# Side-chain swaps in a nanobody against a DUF1343 domain-containing protein

The target is a DUF1343 domain-containing protein from Bacteroidota.

Target sequence: MDAVVFDIQDVGARFYTYISTMHYVMEACAANGKEFIVLDRPNPNDYVDGPVRRKGFESFVGMHPIPVLHGLTVGELARMINGEKWLNTADTCHLQVVTMEHWRHGDACHLPVKPSPNLPNPQAVRLYPSLCLFEGTIVSVGRGTDFPFQVLGCPDAKYGTFQFTPVSLPGFDANPLQKDKRCYGIDLREMPFEGGFSLRFLLDFYRKAGKDRRAFFSRPEWFDLLAGSGELRRQITGGMTEKEIRASWQPELKAYRQMRKKYLLYEER

Starting nanobody, numbered sequentially along the chain: QVQLVESGGGLVQAEGSLRLSCLVSGDTFITANLGWYRQAPGKQREFVARILVTGSTTYADSVRGRFTISKDNSKKTLYLQMGSLQPEDTAVYYCRLFGPDDYWGQGTQVTVSS

Computed backbone of the complex, before any changes:
Amino acid sequence: MDAVVFDIQDVGARFYTYISTMHYVMEACAANGKEFIVLDRPNPNDYVDGPVRRKGFESFVGMHPIPVLHGLTVGELARMINGEKWLNTADTCHLQVVTMEHWRHGDACHLPVKPSPNLPNPQAVRLYPSLCLFEGTIVSVGRGTDFPFQVLGCPDAKYGTFQFTPVSLPGFDANPLQKDKRCYGIDLREMPFEGGFSLRFLLDFYRKAGKDRRAFFSRPEWFDLLAGSGELRRQITGGMTEKEIRASWQPELKAYRQMRKKYLLYEER
Amino acid sequence: QVQLVESGGGLVQAEGSLRLSCLVSGDTFITANLGWYRQAPGKQREFVARILVTGSTTYADSVRGRFTISKDNSKKTLYLQMGSLQPEDTAVYYCRLFGPDDYWGQGTQVTVSS
Repeated sequence: MDAVVFDIQDVGARFYTYISTMHYVMEACAANGKEFIVLDRPNPNDYVDGPVRRKGFESFVGMHPIPVLHGLTVGELARMINGEKWLNTADTCHLQVVTMEHWRHGDACHLPVKPSPNLPNPQAVRLYPSLCLFEGTIVSVGRGTDFPFQVLGCPDAKYGTFQFTPVSLPGFDANPLQKDKRCYGIDLREMPFEGGFSLRFLLDFYRKAGKDRRAFFSRPEWFDLLAGSGELRRQITGGMTEKEIRASWQPELKAYRQMRKKYLLYEER
Repeated sequence: QVQLVESGGGLVQAEGSLRLSCLVSGDTFITANLGWYRQAPGKQREFVARILVTGSTTYADSVRGRFTISKDNSKKTLYLQMGSLQPEDTAVYYCRLFGPDDYWGQGTQVTVSS
């Protein structure tokens, strides 16, 4: 094989593993003298927001020191990976990006192909960056239902009035969090949501946990890998507001925005 | 399914060395988050060392400079090289693979005599 072609619809979030797979394919191409070709696609979460992944928190859900929402297409991200020399190899990857026509950062995104079975529609894709961190907590995001990443709930009525029961869905999610338990929470399927990365859901559920807050982060190491550091969890347990937490991101986001400019292939709207 | 099997434990004199191995079955070794933990009698399990998917390592303060974590992707094996061992290092050592799910090995006993 003289070239490898990457043609996958990403969702634009650091912890969505398609970009980590791309990283390994790029390393393999560099190591074997193969050309790597990206057929570029829109980023449906085209923002720059959230905490930057810090040293010591590298994982398959956070391979690059970028914010949760990186504001890049996969083609642009491949250029950044190459240009910042993030591949674990002495050589750069021989990269070609086939650009989109008539697309700019900020354009509305219509996805012709859903990214995965658990992200079945545009609402789930928009909510995903703000809900994925719950996967390190006691809170179900609706895996094992017909509406994954569109609901939140726990088996305690204090969390809300909307009810759902996750069940085994062979081929989708055989053992979802809170399986066979009636969960109470909120229905986000038709809630207007502007997009971006919001902490309001996570902070709301943490507050509602009340006396159960000590057990809220059921998988704290996994939460921290998704968040890109231990800082967010410490800020939440320490009682910081969303405004204060977001302010703490700004120095690293400013530096990231400058680095990002070098790799853009499309105008910003 | 993922299974983790530790080996290499045993009895060693203070200031001695020991190398632990953890063989990981399954198809996710290369993308896995891997680590070593230990539990001394009457104490809670504690973090020892972690190796990230990129090869970057993190150590507990109590072992930094004495222990080295590493992995061999071709053998699907995680290692812990333990040097300058002291009696307080006596514990059952567990290997861990964590991510969307959490997997632990059975543990291997390390006993450091004075």

Every structure and outcome here is a computed prediction, and none has been tested by experiment.

## Leu52Arg/Arg96Tyr

How does Leu52Arg/Arg96Tyr affect the predicted favourability of binding? It goes down.

This mutant puts a positive charge into the nanobody's CDR2 and trades one in CDR3 for an aromatic ring. Neither it nor the starting design settles into a reliable pose, so contacts cannot explain the decline. The starting design remains our template, the best design so far, on which the next mutant is built.

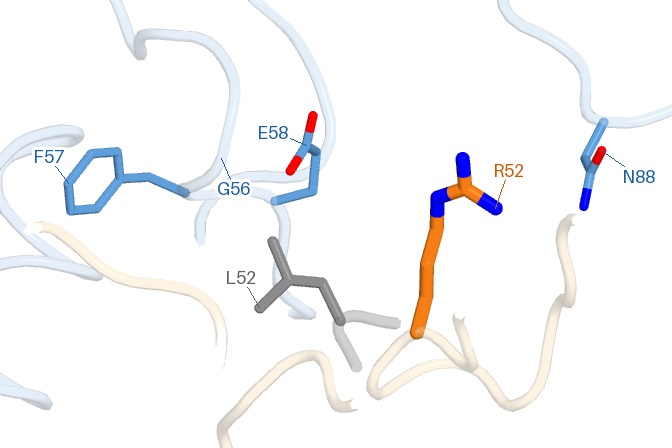
Leu52Arg near target Gly56, Phe57, Glu58 and Asn88, with the old side chain in gray, the new one in orange and the target's residues in blue. Here and below, any dashes link polar atoms that lie close in one sampled model; only those that persist from model to model count as bonds in the text.

## Thr58Gly

Suppose we introduce Thr58Gly in CDR2. Is binding predicted to drop? No, it is predicted to stay about level.

The template's pose is too uncertain to tell us what its threonine does, and the glycine makes no lasting contact with the target. Removing this side chain seems to matter little, and we keep the template.

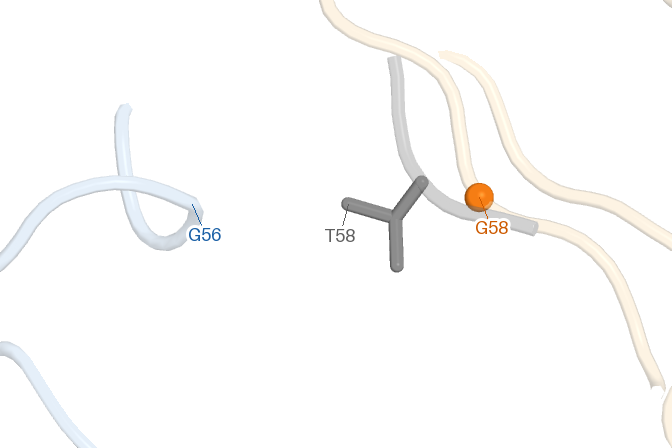
Thr58Gly near target Gly56.

## Val53Thr

Does the Val53Thr mutant show enhanced predicted affinity over the template? Yes, greatly enhanced.

With valine at this CDR2 position there is no dependable pose. With threonine there is one, and the new residue rests against Ser59 and Phe60 in a target loop. The two side chains have nearly the same shape, but threonine has a hydroxyl in place of one methyl. That probably suits a site offering both an aromatic ring and polar groups. This mutant becomes the template.

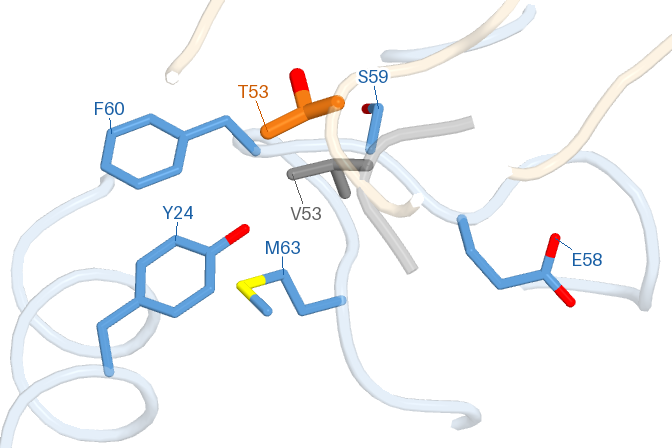
Val53Thr among target Tyr24, Glu58, Ser59, Phe60 and Met63.

## Phe98Met

Would you call Phe98Met better, worse or a tie in predicted binding? Worse, by a wide margin.

In CDR3, Phe98 lies against the target's helical residues Glu221 and Leu225, whereas methionine finds no stable contact. Its flexible, unbranched chain may be a poor fit for that surface.

The effects spread. Nanobody Tyr37 loses its hydrogen bond to target Glu221, and nanobody Leu52 leaves target Phe57 and Leu225. New contacts from nanobody Asn33 to target Glu58 and Ser59, and from nanobody Thr53 to target Tyr24, evidently do not compensate. Phe98 stays.

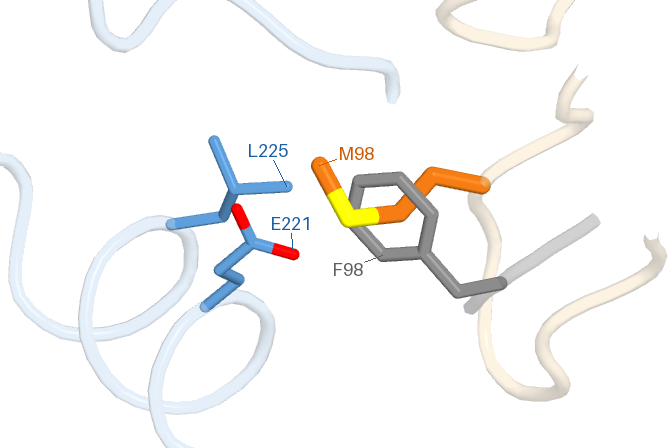
Phe98Met beside target Glu221 and Leu225.

## Thr54Leu/Gly99Ser

Does Thr54Leu/Gly99Ser improve predicted binding, or is it a liability? It is a serious liability.

In the template, Thr54 of CDR2 sits against target Glu58 and hydrogen-bonds to its backbone, while the backbone of Gly99 in CDR3 bonds to target Arg219. The mutant has no reliable pose. Leucine lacks threonine's hydroxyl, and serine restricts a backbone that glycine leaves free. Either could matter, but this pair cannot tell us which, and we keep neither.

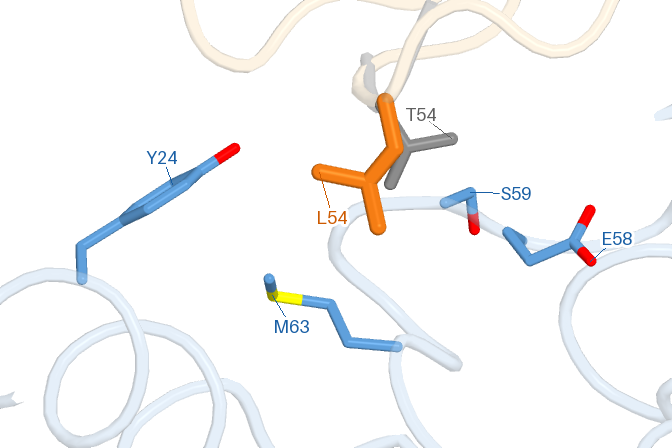
Thr54Leu near target Tyr24, Glu58, Ser59 and Met63.

## Ser56Arg/Phe98Leu

How would Ser56Arg/Phe98Leu change the interaction with the target? It is predicted to strengthen it.

In CDR2, Ser56 hydrogen-bonds to target Glu58. Arginine forms a salt bridge there instead and lies along both Glu58 and Lys55, although that brings it near the lysine's positive charge. In CDR3, Leu98 gives up phenylalanine's contact with target Glu221 but keeps the one with Leu225, which methionine lost. A branched hydrophobic side chain seems adequate here.

Elsewhere, nanobody Asn33 gains a hydrogen bond to the backbone of target Glu58 and a contact with Ser59, and the backbone of nanobody Thr53 bonds to target Tyr24. Nanobody Leu52 leaves target Phe57 and Leu225, and nanobody Thr54 loses its bond to the Glu58 backbone. The salt bridge is a tempting explanation, but neither swap is tested alone. Both enter the template.

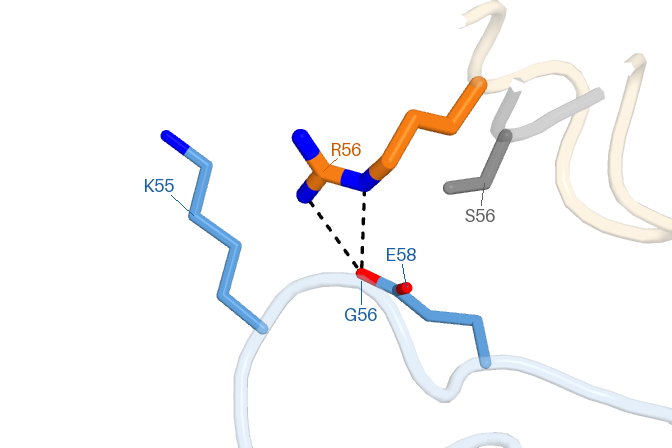
Ser56Arg beside target Lys55, Gly56 and Glu58.

## Ile30Pro

What does Ile30Pro do to the computed favourability of binding? It lowers it.

At this CDR1 position, isoleucine and proline alike only graze target Tyr24, and the neighbouring nanobody Thr31 even gains a contact with that tyrosine. The contacts therefore do not explain the result. Proline's rigid backbone may constrain the loop unhelpfully. The template is unchanged.

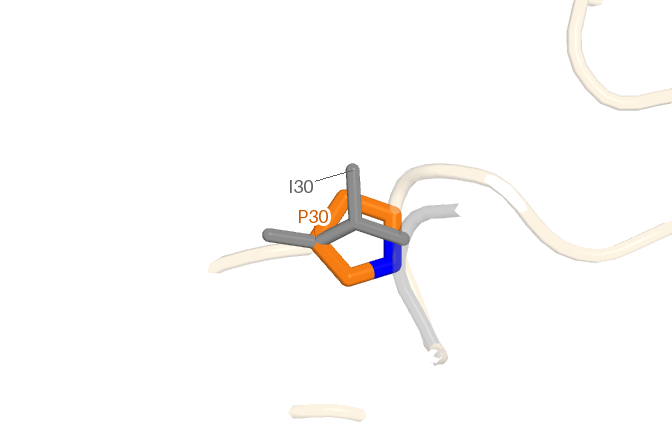
Ile30Pro, with no target residue close enough to be drawn.

## Thr31Leu

Assume we make Thr31Leu in CDR1. Is binding expected to drop? Yes, it is expected to drop.

Both side chains rest on target Phe60, and leucine might seem the natural partner for an aromatic ring. Yet the backbone of nanobody Thr53 loses its hydrogen bond to target Tyr24. The larger side chain may nudge the neighbouring loop out of position. We keep threonine.

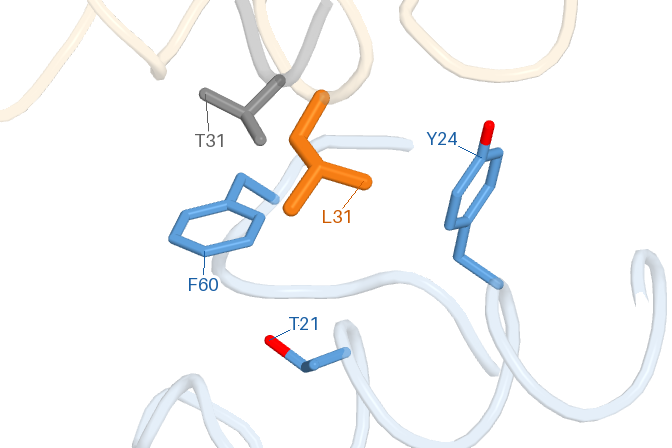
Thr31Leu near target Thr21, Tyr24 and Phe60.

## Thr31Ala/Leu52Lys

Is predicted affinity enhanced in the Thr31Ala/Leu52Lys mutant? No, it is sharply diminished.

In the template, Thr31 touches target Phe60 and Leu52 touches target Glu58. The mutant cannot be placed with confidence. Alanine offers less surface to the ring, and lysine may fit poorly despite the acid nearby. Both mutants with a positive charge at position 52 fare worse, but each carries a second swap, so the charge cannot be singled out. The template stands.

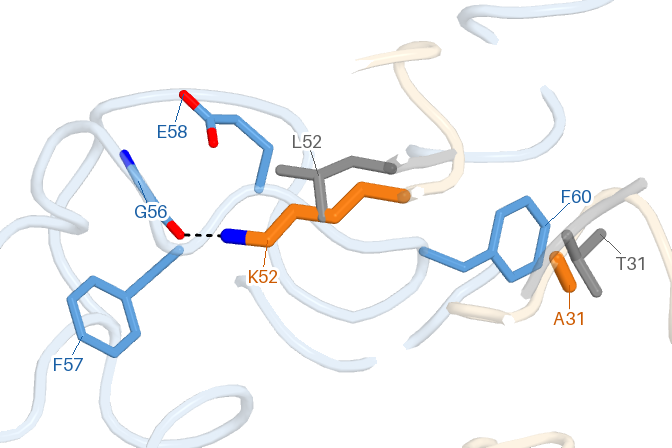
Thr31Ala/Leu52Lys near target Gly56, Phe57, Glu58 and Phe60.

## Asn33Ala

Is Asn33Ala predicted to be better, worse or a tie? Much worse.

Asn33 in CDR1 hydrogen-bonds to the backbone of target Glu58 and lies against Ser59. Alanine does neither and merely brushes target Leu225. Nanobody Thr53 also loses its hydrogen bonding to target Tyr24 and its contact with Ser59.

Nanobody Arg56 and Leu98 pick up contacts with target Gly56 and Glu221 respectively, while nanobody Arg96 comes close to the like-charged target Arg219. This rearrangement suggests that the asparagine's amide helps hold the whole nanobody in register. We keep it.

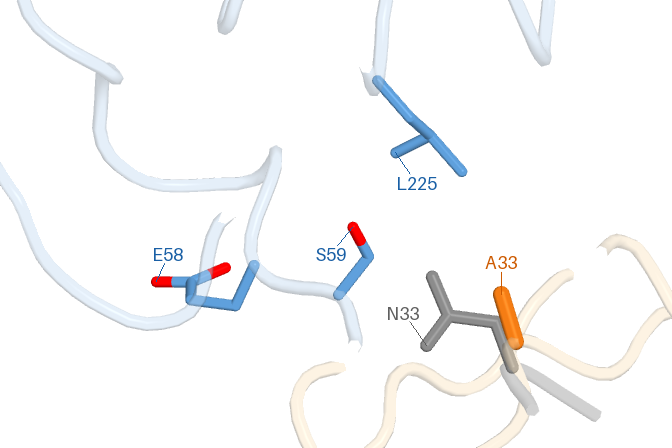
Asn33Ala near target Glu58, Ser59 and Leu225.

## Asn33Arg

Is Asn33Arg an improvement in modelled binding, or a liability? A major liability.

Arginine can donate hydrogen bonds, and target Glu58 is close, yet no trustworthy pose emerges. Recall that asparagine bonds to that glutamate's backbone, where length and geometry probably matter more than charge. With alanine apparently too small and nonpolar, and arginine too long, Asn33 stays.

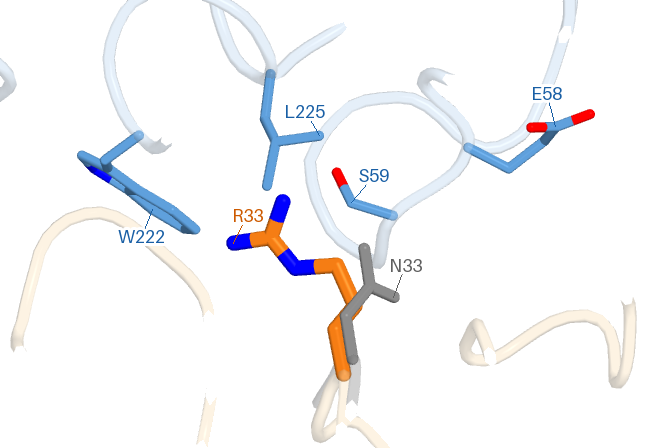
Asn33Arg laid onto the template's pose, near target Glu58, Ser59, Trp222 and Leu225.

## Asp102Leu

How would Asp102Leu change the modelled interaction? It would weaken it considerably.

Asp102 in CDR3 makes only glancing contact with target Arg219, and leucine has no persistent contact at all. The backbone of nanobody Gly99 also loses its hydrogen bond to that arginine. The aspartate may help through longer-range attraction or by shaping CDR3, so a residue at the edge of an interface can still matter. We leave it in place.

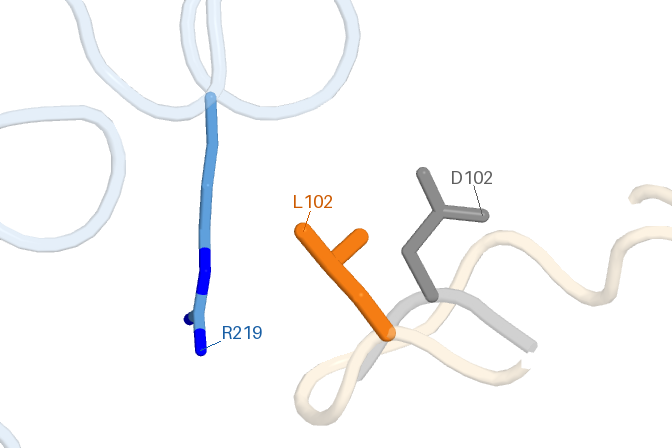
Asp102Leu near target Arg219.

## Arg96Leu/Pro100Ile

Which way does the predicted favourability of binding move with Arg96Leu/Pro100Ile? Steeply down.

Both positions are in CDR3. Arg96 forms a salt bridge with target Glu221, while Pro100 rests on target Trp222 and accepts a hydrogen bond from Arg219 through its backbone. The mutant has no dependable pose. Leucine cannot pair with the acid, and isoleucine lacks the ring that stiffens the loop. We cannot divide the loss between them, and neither is carried forward.

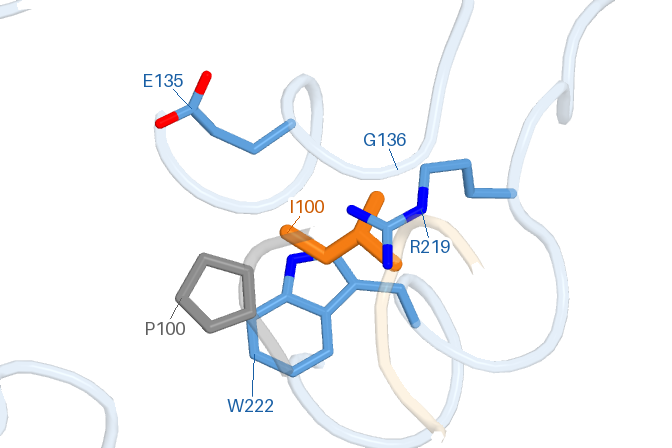
Pro100Ile laid onto the template's pose, near target Glu135, Gly136, Arg219 and Trp222.

## Gly99Ser

Suppose we introduce Gly99Ser by itself. Is binding predicted to drop? Yes, and by a lot.

Serine keeps glycine's backbone hydrogen bond to target Arg219, so the local contacts offer little explanation. Farther away, nanobody Leu52 gains a contact with target Gly56, and the backbone of nanobody Thr53 loses its bond to target Tyr24. Perhaps even a small side chain here shifts how the nanobody sits. This swap could also account for the earlier Thr54Leu/Gly99Ser result, though that used a different template. Glycine stays.

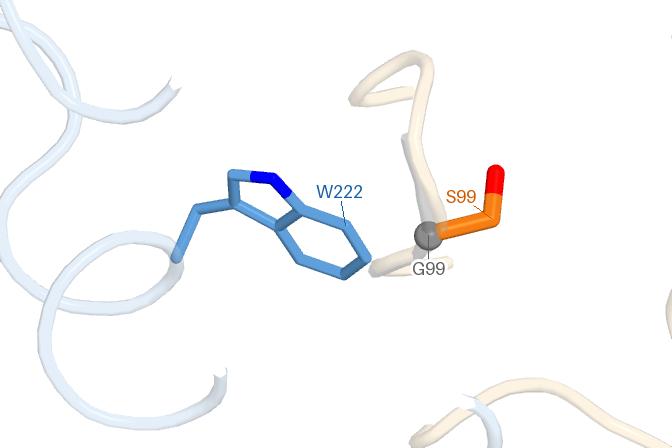
Gly99Ser near target Trp222.

## Ile30Phe

Does the Ile30Phe mutant have enhanced computed affinity over the template? Yes, strongly enhanced.

Where isoleucine only grazes target Tyr24, Phe30 hydrogen-bonds to it through its backbone. Nanobody Thr53 loses its side-chain bond to Tyr24, but gains hydrogen bonds to the backbones of target Ser59 and Phe60 and now packs against the Phe60 ring.

The new phenylalanine ring shows no packing on the target, so its benefit is probably indirect. It may settle CDR1 and CDR2 into an arrangement that isoleucine and proline do not support. This swap is kept.

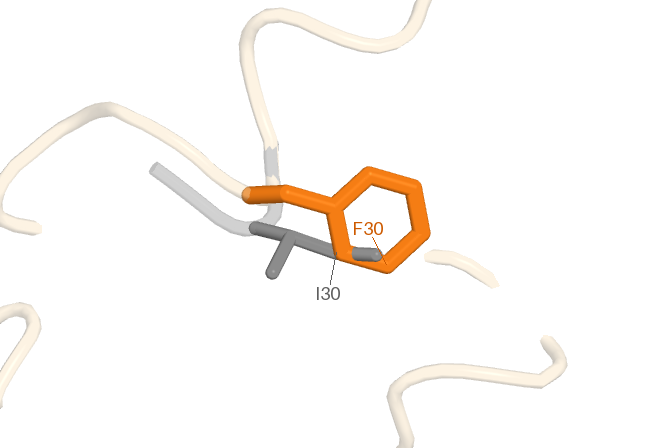
Ile30Phe, with no target residue close enough to be drawn.

## What this target wants from a binder

The best design overall is Ile30Phe/Val53Thr/Ser56Arg/Phe98Leu. It has a confidently modelled interface and is predicted to bind far better than the starting nanobody.

Final sequence: QVQLVESGGGLVQAEGSLRLSCLVSGDTFFTANLGWYRQAPGKQREFVARILTTGRTTYADSVRGRFTISKDNSKKTLYLQMGSLQPEDTAVYYCRLLGPDDYWGQGTQVTVSS

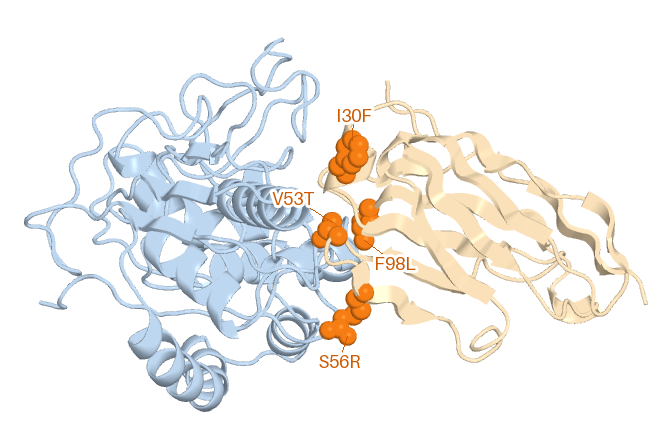
The whole final complex, with the target in pale blue, the nanobody in pale orange and the side chains that differ from the start as orange spheres.

Along the target loop from Lys55 to Met63, the predictions favor compact polar side chains that can reach the backbone. Nanobody Asn33 bonds to the main chain of Glu58, and Thr53 to that of Ser59 and Phe60. Around them, nanobody Thr31 rests on target Phe60, Leu52 on Glu58, and Thr54 on Glu58 and Met63, with its backbone bonded to target Asn88. Arginine at nanobody position 56 pairs with the Glu58 side chain, though its separate contribution is unknown. Phenylalanine is favored at position 30, whose backbone joins that of Thr53 in bonding to target Tyr24.

From target Arg219 to Leu225, the predictions favor a CDR3 with Arg96 opposite Glu221, leucine or phenylalanine at 98 against Leu225, and Pro100 on Trp222. The backbones of Gly99 and Pro100 engage target Arg219, with Asp102 retained nearby.

The models disfavor proline at nanobody position 30, leucine at 31 or 102, alanine or arginine at 33, valine at 53, methionine at 98 and serine at 99. Replacing Leu52, Thr54, Arg96 or Pro100 also looks risky, though that evidence comes only from paired swaps. Overall, the predictions favor side chains that preserve the hydrogen bonds to the target's backbone, Tyr24 and Arg219, even when an alternative looks like a good match for the nearest target residue.